# Side-chain replacements in a nanobody against a MarR-type protein

The target is a bacterial protein containing a MarR-type helix-turn-helix domain. The site lies on two helical stretches, distant in sequence, that mix small and hydrophobic side chains with polar ones. All structures and outcomes described here are computed, and none has been measured.

Target sequence: MPTQEPIGLLVAVVRRRIKQAVSTMVREHDLSPQQFWTLVAIAKHEGVSLRELAELQRMDQPTACRVVAALARRRLVHSGADPADRRRSRLVLTPSGRSLAERLAPIAAAVRSAVEAGLTPSERTAVVAGLRKVIANLENSQVGSAKGSPLPGIDNR

Starting nanobody: QVQLVESGGGLVQAGGSLRLSCAASGFTSIILLEGWYRQAPGKEREFVAAIIVGDGSTYYADSVKGRFTISRDNAKNTVYLQMNSLKPEDTAVYYCAVHVYYPGGRGGSGIYWGQGTQVTVSS

Modelled complex:
């Protein structure tokens, strides 16, 4: 009996192809796809804390810390104490980071445009809604965790 | 054979205008975006402007926003940079760039560069 293509297979293929496209386009900048999306996110949300960045990117805090540390070692990002809460850091771009982010923003937009090409507005809405439900099912079912810790998102932003 | 042919550079007085052109030919890959970069003597190459081929969205460096306009003629595979209100700080070699993607991640994906065209803005 034939079966539909599993949603998990399609998601894995999409993630891999987006990662490949990003990798080739940022190779000259010596960035991983994760570093690329993180730097673009910081550029859009300057002043964001590490915790807020992790939430935006649907990544765990140790991973967010590691990626931000890598960007800081390259002098693309730096952090300072939040005046309202000294336990929080505020992430900002250095001049070099801002220059690089300006180059990367159109690449991010081009990738998004290519991914969404040919989707009607209703198709795009349905894909987003469906993927959010799948993410919620995996985070709420405790698959891969003992006490309700959410799984990292599959989406590689 | 892939070619990027730039034109429109030259000498202009401050406050003046120039229009750069970049004609792209010989690409068998998907062109995702086209852009302009510039390099002043002793400085690193910097981003100026880009246009997304798929939806026509445009992006500009803060230093040129409001003065420069990027556009594309899809029929001619040609991108233009209209540069108005030019300043001496805009003096540089301007490079056309095309970002391309081959499906499946094969070689040839990445950035292709033109030879550059000199823009000199006198005070």
């Amino acid at each position: 009996m034939p079966t539909q293509e599993p949603i998990g297979l399609l998601v894995a293929v999409v993630r891999r192809r987006i990662k490949q496209a990003v990798s080739t386009m940022v190779r000259e900048h010596d960035l991983s796809p994760q570093q690329f999306w993180t730097l673009v996110a910081i550029a859009k949300h300057e002043g964001v804390s590490l915790r807020e960045l992790a939430e935006l990117q649907r990544m765990d805090q140790p991973t967010a810390c590691r990626v931000v540390a890598a960007l800081a070692r390259r002098r693309l990002v730096h952090s300072g104490a939040d005046p309202a809460d000294r336990r929080r850091s505020r992430l900002v771009l250095t001049p070099s980071g801002r220059s690089l982010a300006e180059r990367l923003a159109p690449i991010a937009a081009a990738v998004r445009s290519a991914v969404e090409a040919g989707l009607t507005p209703s198709e795009r809405t349905a894909v987003v809604a469906g993927l959010r439900k799948v993410i919620a099912n995996l985070e709420n079912s405790q698959v891969g965790s003992a006490k309700g810790s959410p799984l990292p998102g599959i989406d590689n932003r | 054979q892939v070619q990027l042919v730039e034109s429109g550079g030259g000498l202009v007085q401050a406050g003046g205008s120039l229009r750069l052109s970049c004609a792209a030919s010989g690409f068998t890959s998907i062109i995702l975006l086209e852009g302009w970069y510039r390099q002043a003597p002793g400085k690193e190459r910097e981003f100026v402007a880009a246009i997304i081929v798929g939806d026509g969205s445009t992006y500009y460096a803060d230093s040129v926003k409001g003065r420069f306009t990027i556009s594309r003629d899809n029929a001619k595979n040609t991108v233009y940079l209209q540069m108005n209100s030019l300043k001496p700080e805009d003096t540089a070699v301007y490079y056309c760039a095309v970002h391309v993607y081959y499906p499946g991640g094969r070689g040839g994906s990445g950035i292709y560069w033109g030879q550059g065209t000199q823009v000199t803005v006198s005070s």

Numbering is sequential along each chain, not by an antibody scheme. Each mutant is made from and compared with the parent sequence, the best design up to that point.

## Isoleucine 111 to glutamate

The binder's Ile111, in CDR3, grazes target Met25 and Glu28. With glutamate here, predicted binding is essentially unchanged, and the parent stays. The new carboxylate lies near the like charge of Glu28 and some packing elsewhere is lost, at no evident cost.

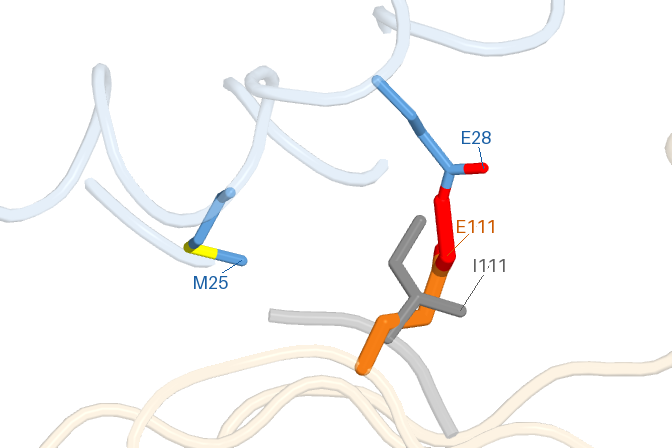
Isoleucine 111 to glutamate beside Met25 and Glu28, with the old side chain gray, the new one orange and target residues blue. Only one of the repeated predictions is pictured each time, with dashes for its possible hydrogen bonds; the description keeps to bonds found in a majority of the models.

## Leucine 32 to glutamate and tyrosine 59 to glutamate

The binder's Leu32 (CDR1) rests on target Met25, and its Tyr59 (CDR2) covers target Ala105, Pro106 and Ala109. Predicted affinity falls sharply, and the pair is discarded. No reliable pose emerges; either charge could be costly against these nonpolar partners.

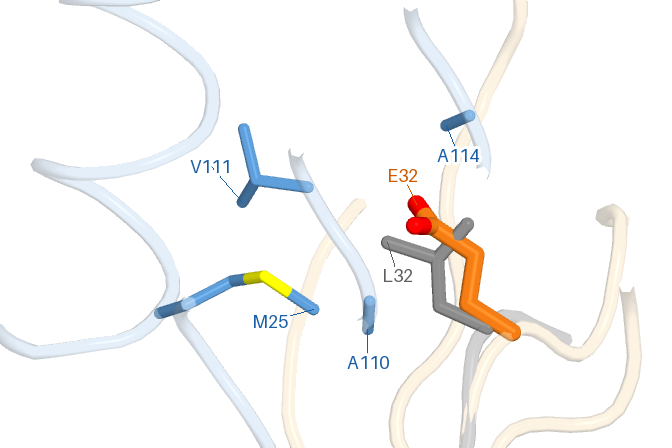
Leucine 32 to glutamate, overlaid on the parent's pose, with target Met25, Ala110, Val111 and Ala114.

## Tyrosine 59 to arginine and valine 100 to isoleucine

The binder's Tyr59 lies across the same alanines and proline, while Val100 in CDR3 has no stable target contact. This mutant is predicted to bind far more weakly and is dropped. Its placement is uncertain. Losing the aromatic ring is a plausible cause, though the two replacements are not separated.

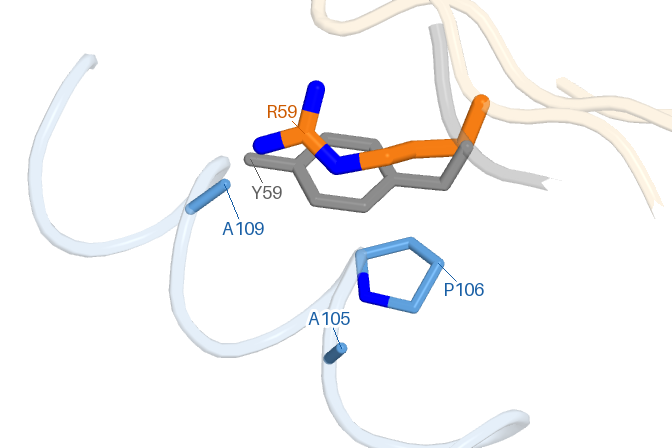
Tyrosine 59 to arginine, with target Ala105, Pro106 and Ala109.

## Serine 109 to aspartate

In CDR3, the binder's Ser109 sits against target Thr24. Predicted binding is reduced, so serine remains. Aspartate only skims the threonine, perhaps because a carboxylate is harder to draw out of water than a small hydroxyl.

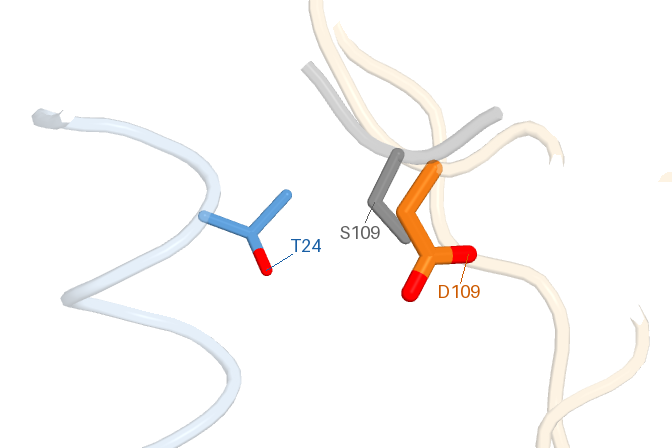
Serine 109 to aspartate, beside target Thr24.

## Isoleucine 52 to phenylalanine

The binder's Ile52, in CDR2, meets target Pro106, Ala109 and Ala110. Predicted affinity decreases greatly, and the replacement is rejected. The complex has no dependable pose, suggesting that a rigid ring is too bulky so close to the helix.

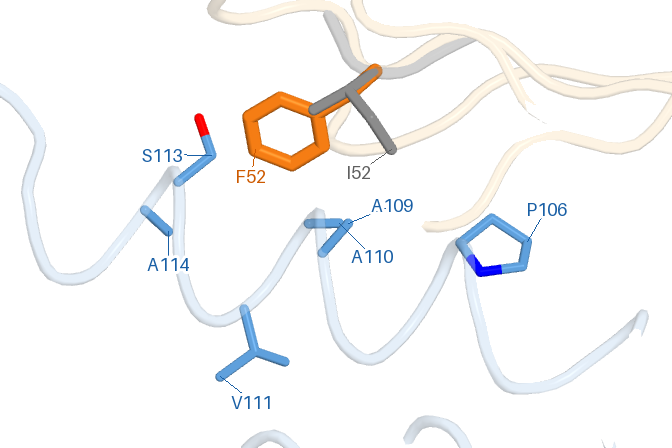
Isoleucine 52 to phenylalanine, overlaid on the parent's pose, near target Pro106, Ala109, Ala110 and Ser113.

## Glycine 107 to arginine

The binder's Gly107, in CDR3, makes no lasting contact with the target. Predicted affinity rises, and this mutant becomes the parent sequence. The contacts do not explain the gain: the arginine finds no steady partner either, and binder His99 loses its packing against target Ile107.

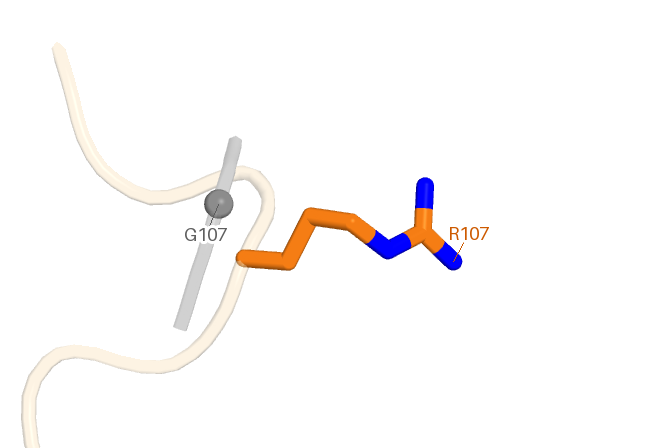
Glycine 107 to arginine, with no target residue near enough to draw.

## Isoleucine 52 to valine and glycine 110 to alanine

The binder's Ile52 touches target Pro106, Ala109 and Ala110, while its Gly110 brushes target Thr24 and Arg27. Predicted binding is improved, and both replacements are carried forward.

Valine keeps the two alanine contacts but leaves the proline. The backbone of binder Ala110 now hydrogen-bonds to target Thr24, and binder Ser109 bonds to the backbone of target Ala21, although Leu32 parts from target Met25. Alanine may steady CDR3, or valine may fit more easily; neither can be credited alone.

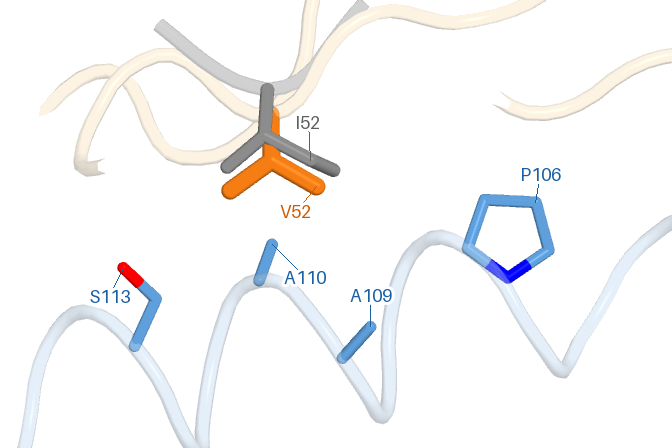
Isoleucine 52 to valine, with target Pro106, Ala109, Ala110 and Ser113.

## Valine 52 to alanine

The binder's Val52 lies against target Ala109 and Ala110. With alanine, predicted affinity falls steeply, so valine is retained. No convincing pose is found. A methyl group probably cannot fill this space, which seems to need something between alanine and phenylalanine in size.

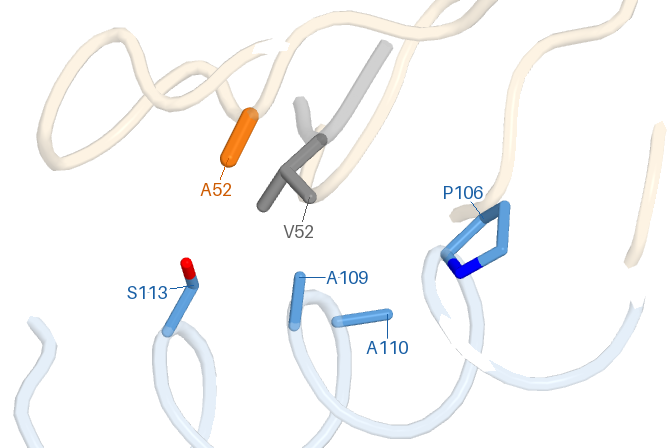
Valine 52 to alanine, with target Pro106, Ala109, Ala110 and Ser113.

## Leucine 33 to isoleucine and glycine 105 to arginine

The binder's Leu33, in CDR1, nestles against target Pro106, Ile107 and Ala110, and the backbone of its Gly105 hydrogen-bonds to target Gln20. The mutant is predicted to bind more weakly and is set aside.

Isoleucine keeps the same partners, but position 105 loses its bond, as does binder Ser109 with target Ala21. Binder Arg107 also approaches the like charge of target Arg17. A displaced CDR3 may contribute, though either replacement could be responsible.

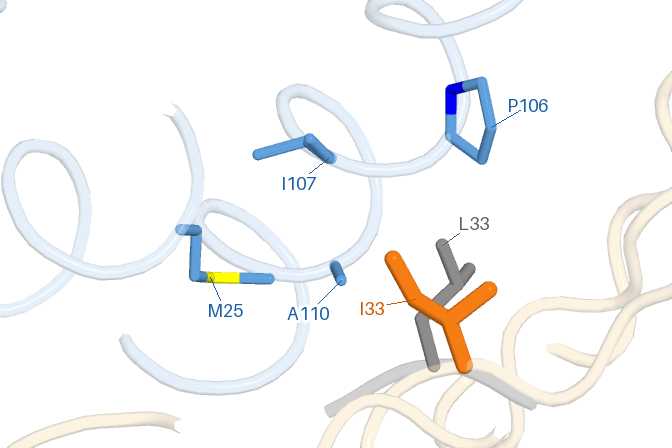
Leucine 33 to isoleucine, with target Met25, Pro106, Ile107 and Ala110.

## Leucine 32 to methionine and leucine 33 to phenylalanine

In this parent, binder Leu32 contacts target Ile107, and Leu33 spans target Pro106, Ile107 and Ala110. Predicted affinity decreases, and both leucines stay.

Methionine reaches target Met25 and Ala110, while phenylalanine gives up Ala110. Binder Phe47, His99 and Ser109 each lose a contact, suggesting that the new pair shifts the surrounding interface.

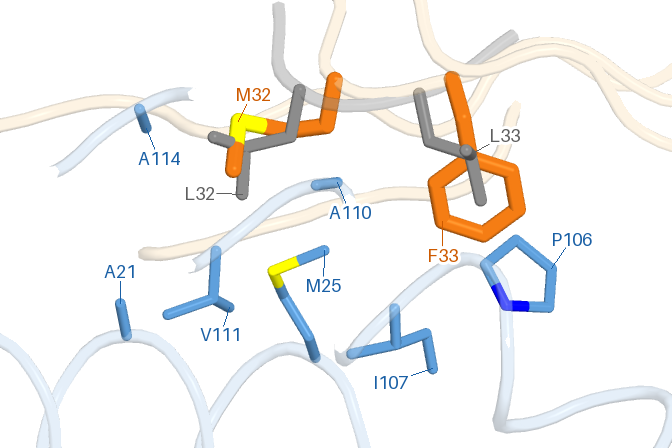
Leucine 32 to methionine and leucine 33 to phenylalanine, near target Met25, Pro106, Ile107 and Ala110.

## Glycine 104 to arginine

The binder's Gly104, in CDR3, only just reaches target Arg17. Predicted binding is about the same, leaving the parent in place. Binder Ser109 gains a hydrogen bond to the backbone of target Gln20, but the new arginine has no steady partner and presumably faces solvent.

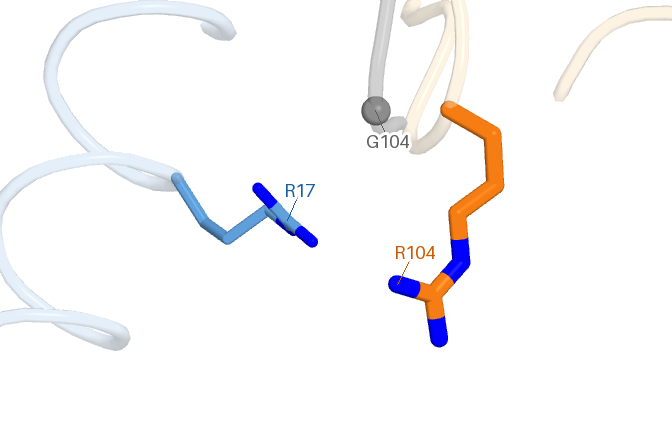
Glycine 104 to arginine, near target Arg17.

## Tyrosine 59 to asparagine and glycine 104 to serine

The binder's Tyr59 now covers target Pro106 and Ala109, with Gly104 at the fringe near target Arg17. Predicted binding is greatly reduced, and neither replacement is kept.

Asparagine touches only the proline, serine still grazes Arg17, and the backbone of binder Pro103 gains a bond to that arginine. The loss of the ring's broad nonpolar face is a likely cause.

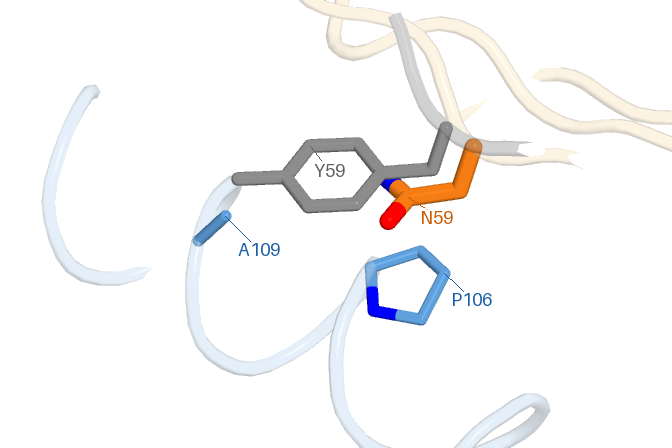
Tyrosine 59 to asparagine, with target Pro106 and Ala109.

## Glycine 104 to serine

Here binder Gly104, lightly touching target Arg17, is replaced alone. Predicted affinity holds level, and the parent stands. Serine keeps the faint contact, and binder Ser109 bonds to the backbone of target Gln20. Since serine is tolerated, the preceding loss points to asparagine at position 59.

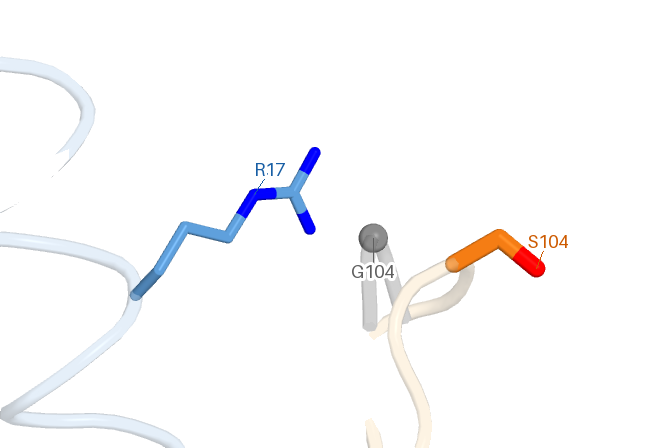
Glycine 104 to serine, near target Arg17.

## Leucine 33 to glycine and glycine 54 to phenylalanine

The binder's Leu33 lies on target Pro106, Ile107 and Ala110, while Gly54 in CDR2 skirts target Ser113. The mutant is predicted to bind much more weakly and is abandoned. It has no trustworthy pose. Removing leucine could leave a cavity, and the added ring could crowd the helix.

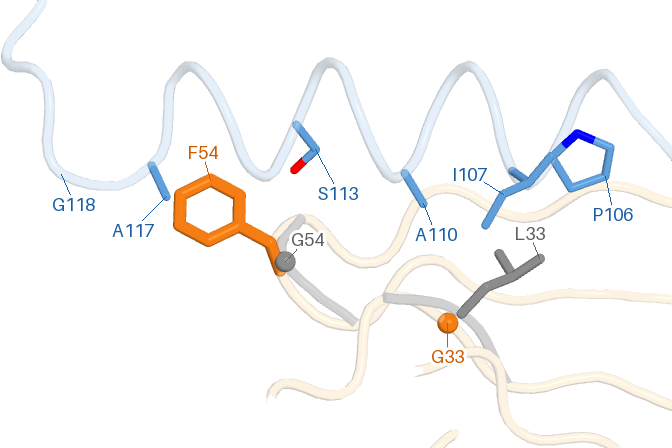
Leucine 33 to glycine and glycine 54 to phenylalanine, overlaid on the parent's pose, near target Pro106, Ile107, Ala110 and Ser113.

## Glutamate 34 to methionine and histidine 99 to tyrosine

The binder's Glu34, in CDR1, has no stable target contact; His99, in CDR3, leans on target Met25 and Ile107. This mutant is predicted to bind more tightly and becomes the parent sequence.

Tyrosine keeps both partners, adds target Thr24 and hydrogen-bonds to the backbone of target Ala21. Binder Ser109 also bonds to the backbone of target Gln20. The longer, hydroxyl-tipped ring seems well suited to bridging the helices, but methionine, though it has no steady target contact, may help indirectly.

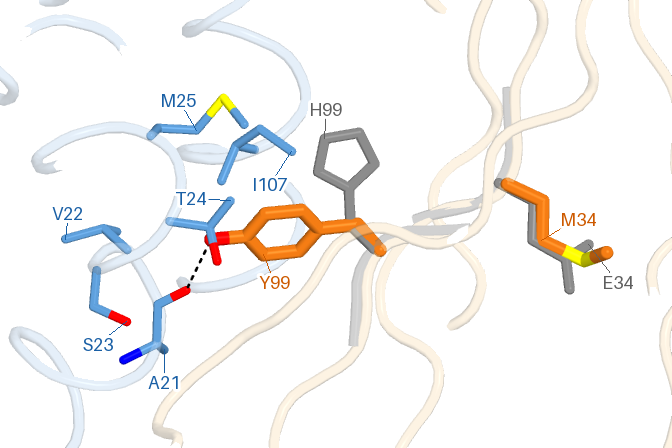
Glutamate 34 to methionine and histidine 99 to tyrosine, with target Ala21 through Met25 and Ile107.

## Isoleucine 111 to glycine

The binder's Ile111 now brushes target Thr24 and Glu28. Predicted affinity falls, so isoleucine is kept. Glycine loses even these light contacts. Because glutamate is tolerated in an earlier parent, the cost may come from a more flexible loop rather than from lost hydrophobicity.

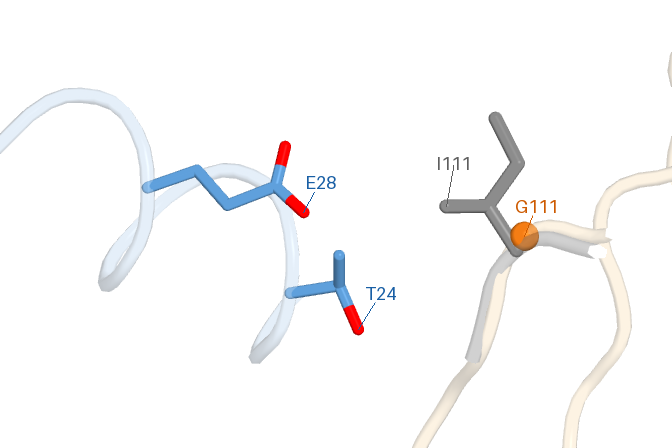
Isoleucine 111 to glycine, with target Thr24 and Glu28.

## Leucine 33 to isoleucine

Binder Leu33, against target Pro106, Ile107 and Ala110, is this time replaced alone. Predicted binding is strongly reduced, and leucine remains.

Isoleucine touches the same residues, and some packing is gained nearby. However, binder Tyr99 loses its bond to target Ala21 and its contact with Thr24, and binder Arg45 loses its backbone bond to target Arg103. Branching closer to the backbone probably alters how the nanobody sits, which would also fit the earlier mutant carrying this replacement.

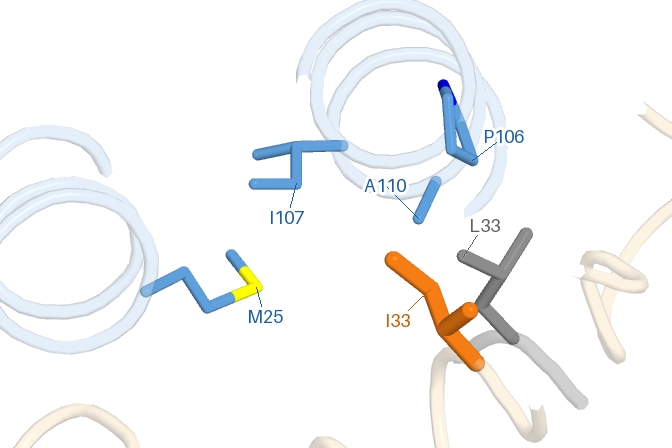
Leucine 33 to isoleucine, with target Met25, Pro106, Ile107 and Ala110.

## What the target asks of a binder

The best design carries Met34, Val52, Tyr99, Arg107 and Ala110. Its modelled interface is confident, and it is predicted to bind far more tightly than the starting nanobody.

Final sequence: QVQLVESGGGLVQAGGSLRLSCAASGFTSIILLMGWYRQAPGKEREFVAAIVVGDGSTYYADSVKGRFTISRDNAKNTVYLQMNSLKPEDTAVYYCAVYVYYPGGRRGSAIYWGQGTQVTVSS

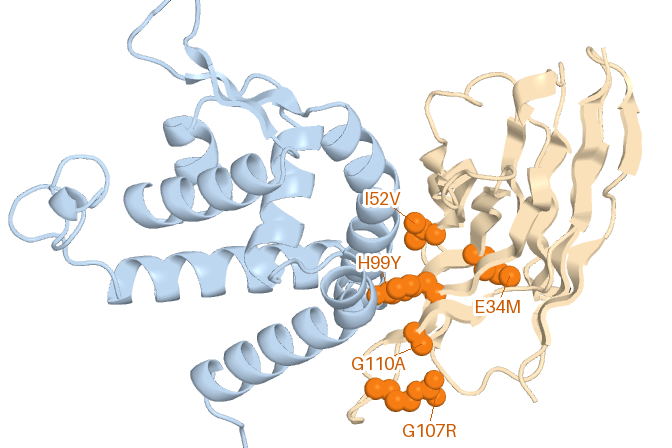
The final complex, with the target pale blue, the binder pale orange and side chains that differ from the start as orange spheres.

Over target Pro106, Ile107, Ala109 and Ala110, the predictions favor closely fitted nonpolar side chains: leucine at binder position 33, a medium branched residue such as valine at 52, and tyrosine at 59. Binder Phe47 and Ala50, never varied, also cover the proline.

Along target Gln20 to Met25, they favor packing combined with hydrogen bonds. Binder Tyr99 bridges the helices and Tyr101 rests on Gln20 and Ala21, while the small Ser109 and Ala110 bond closely to this stretch. Binder position 104 accepts varied side chains, and arginine is favored at 107 for no visible reason.

The predictions argue against alanine or phenylalanine at binder position 52, aspartate at 109, glycine at 111, and charged or small polar residues at 59. At position 33 they disfavor even isoleucine, so shape appears to matter as much as hydrophobicity.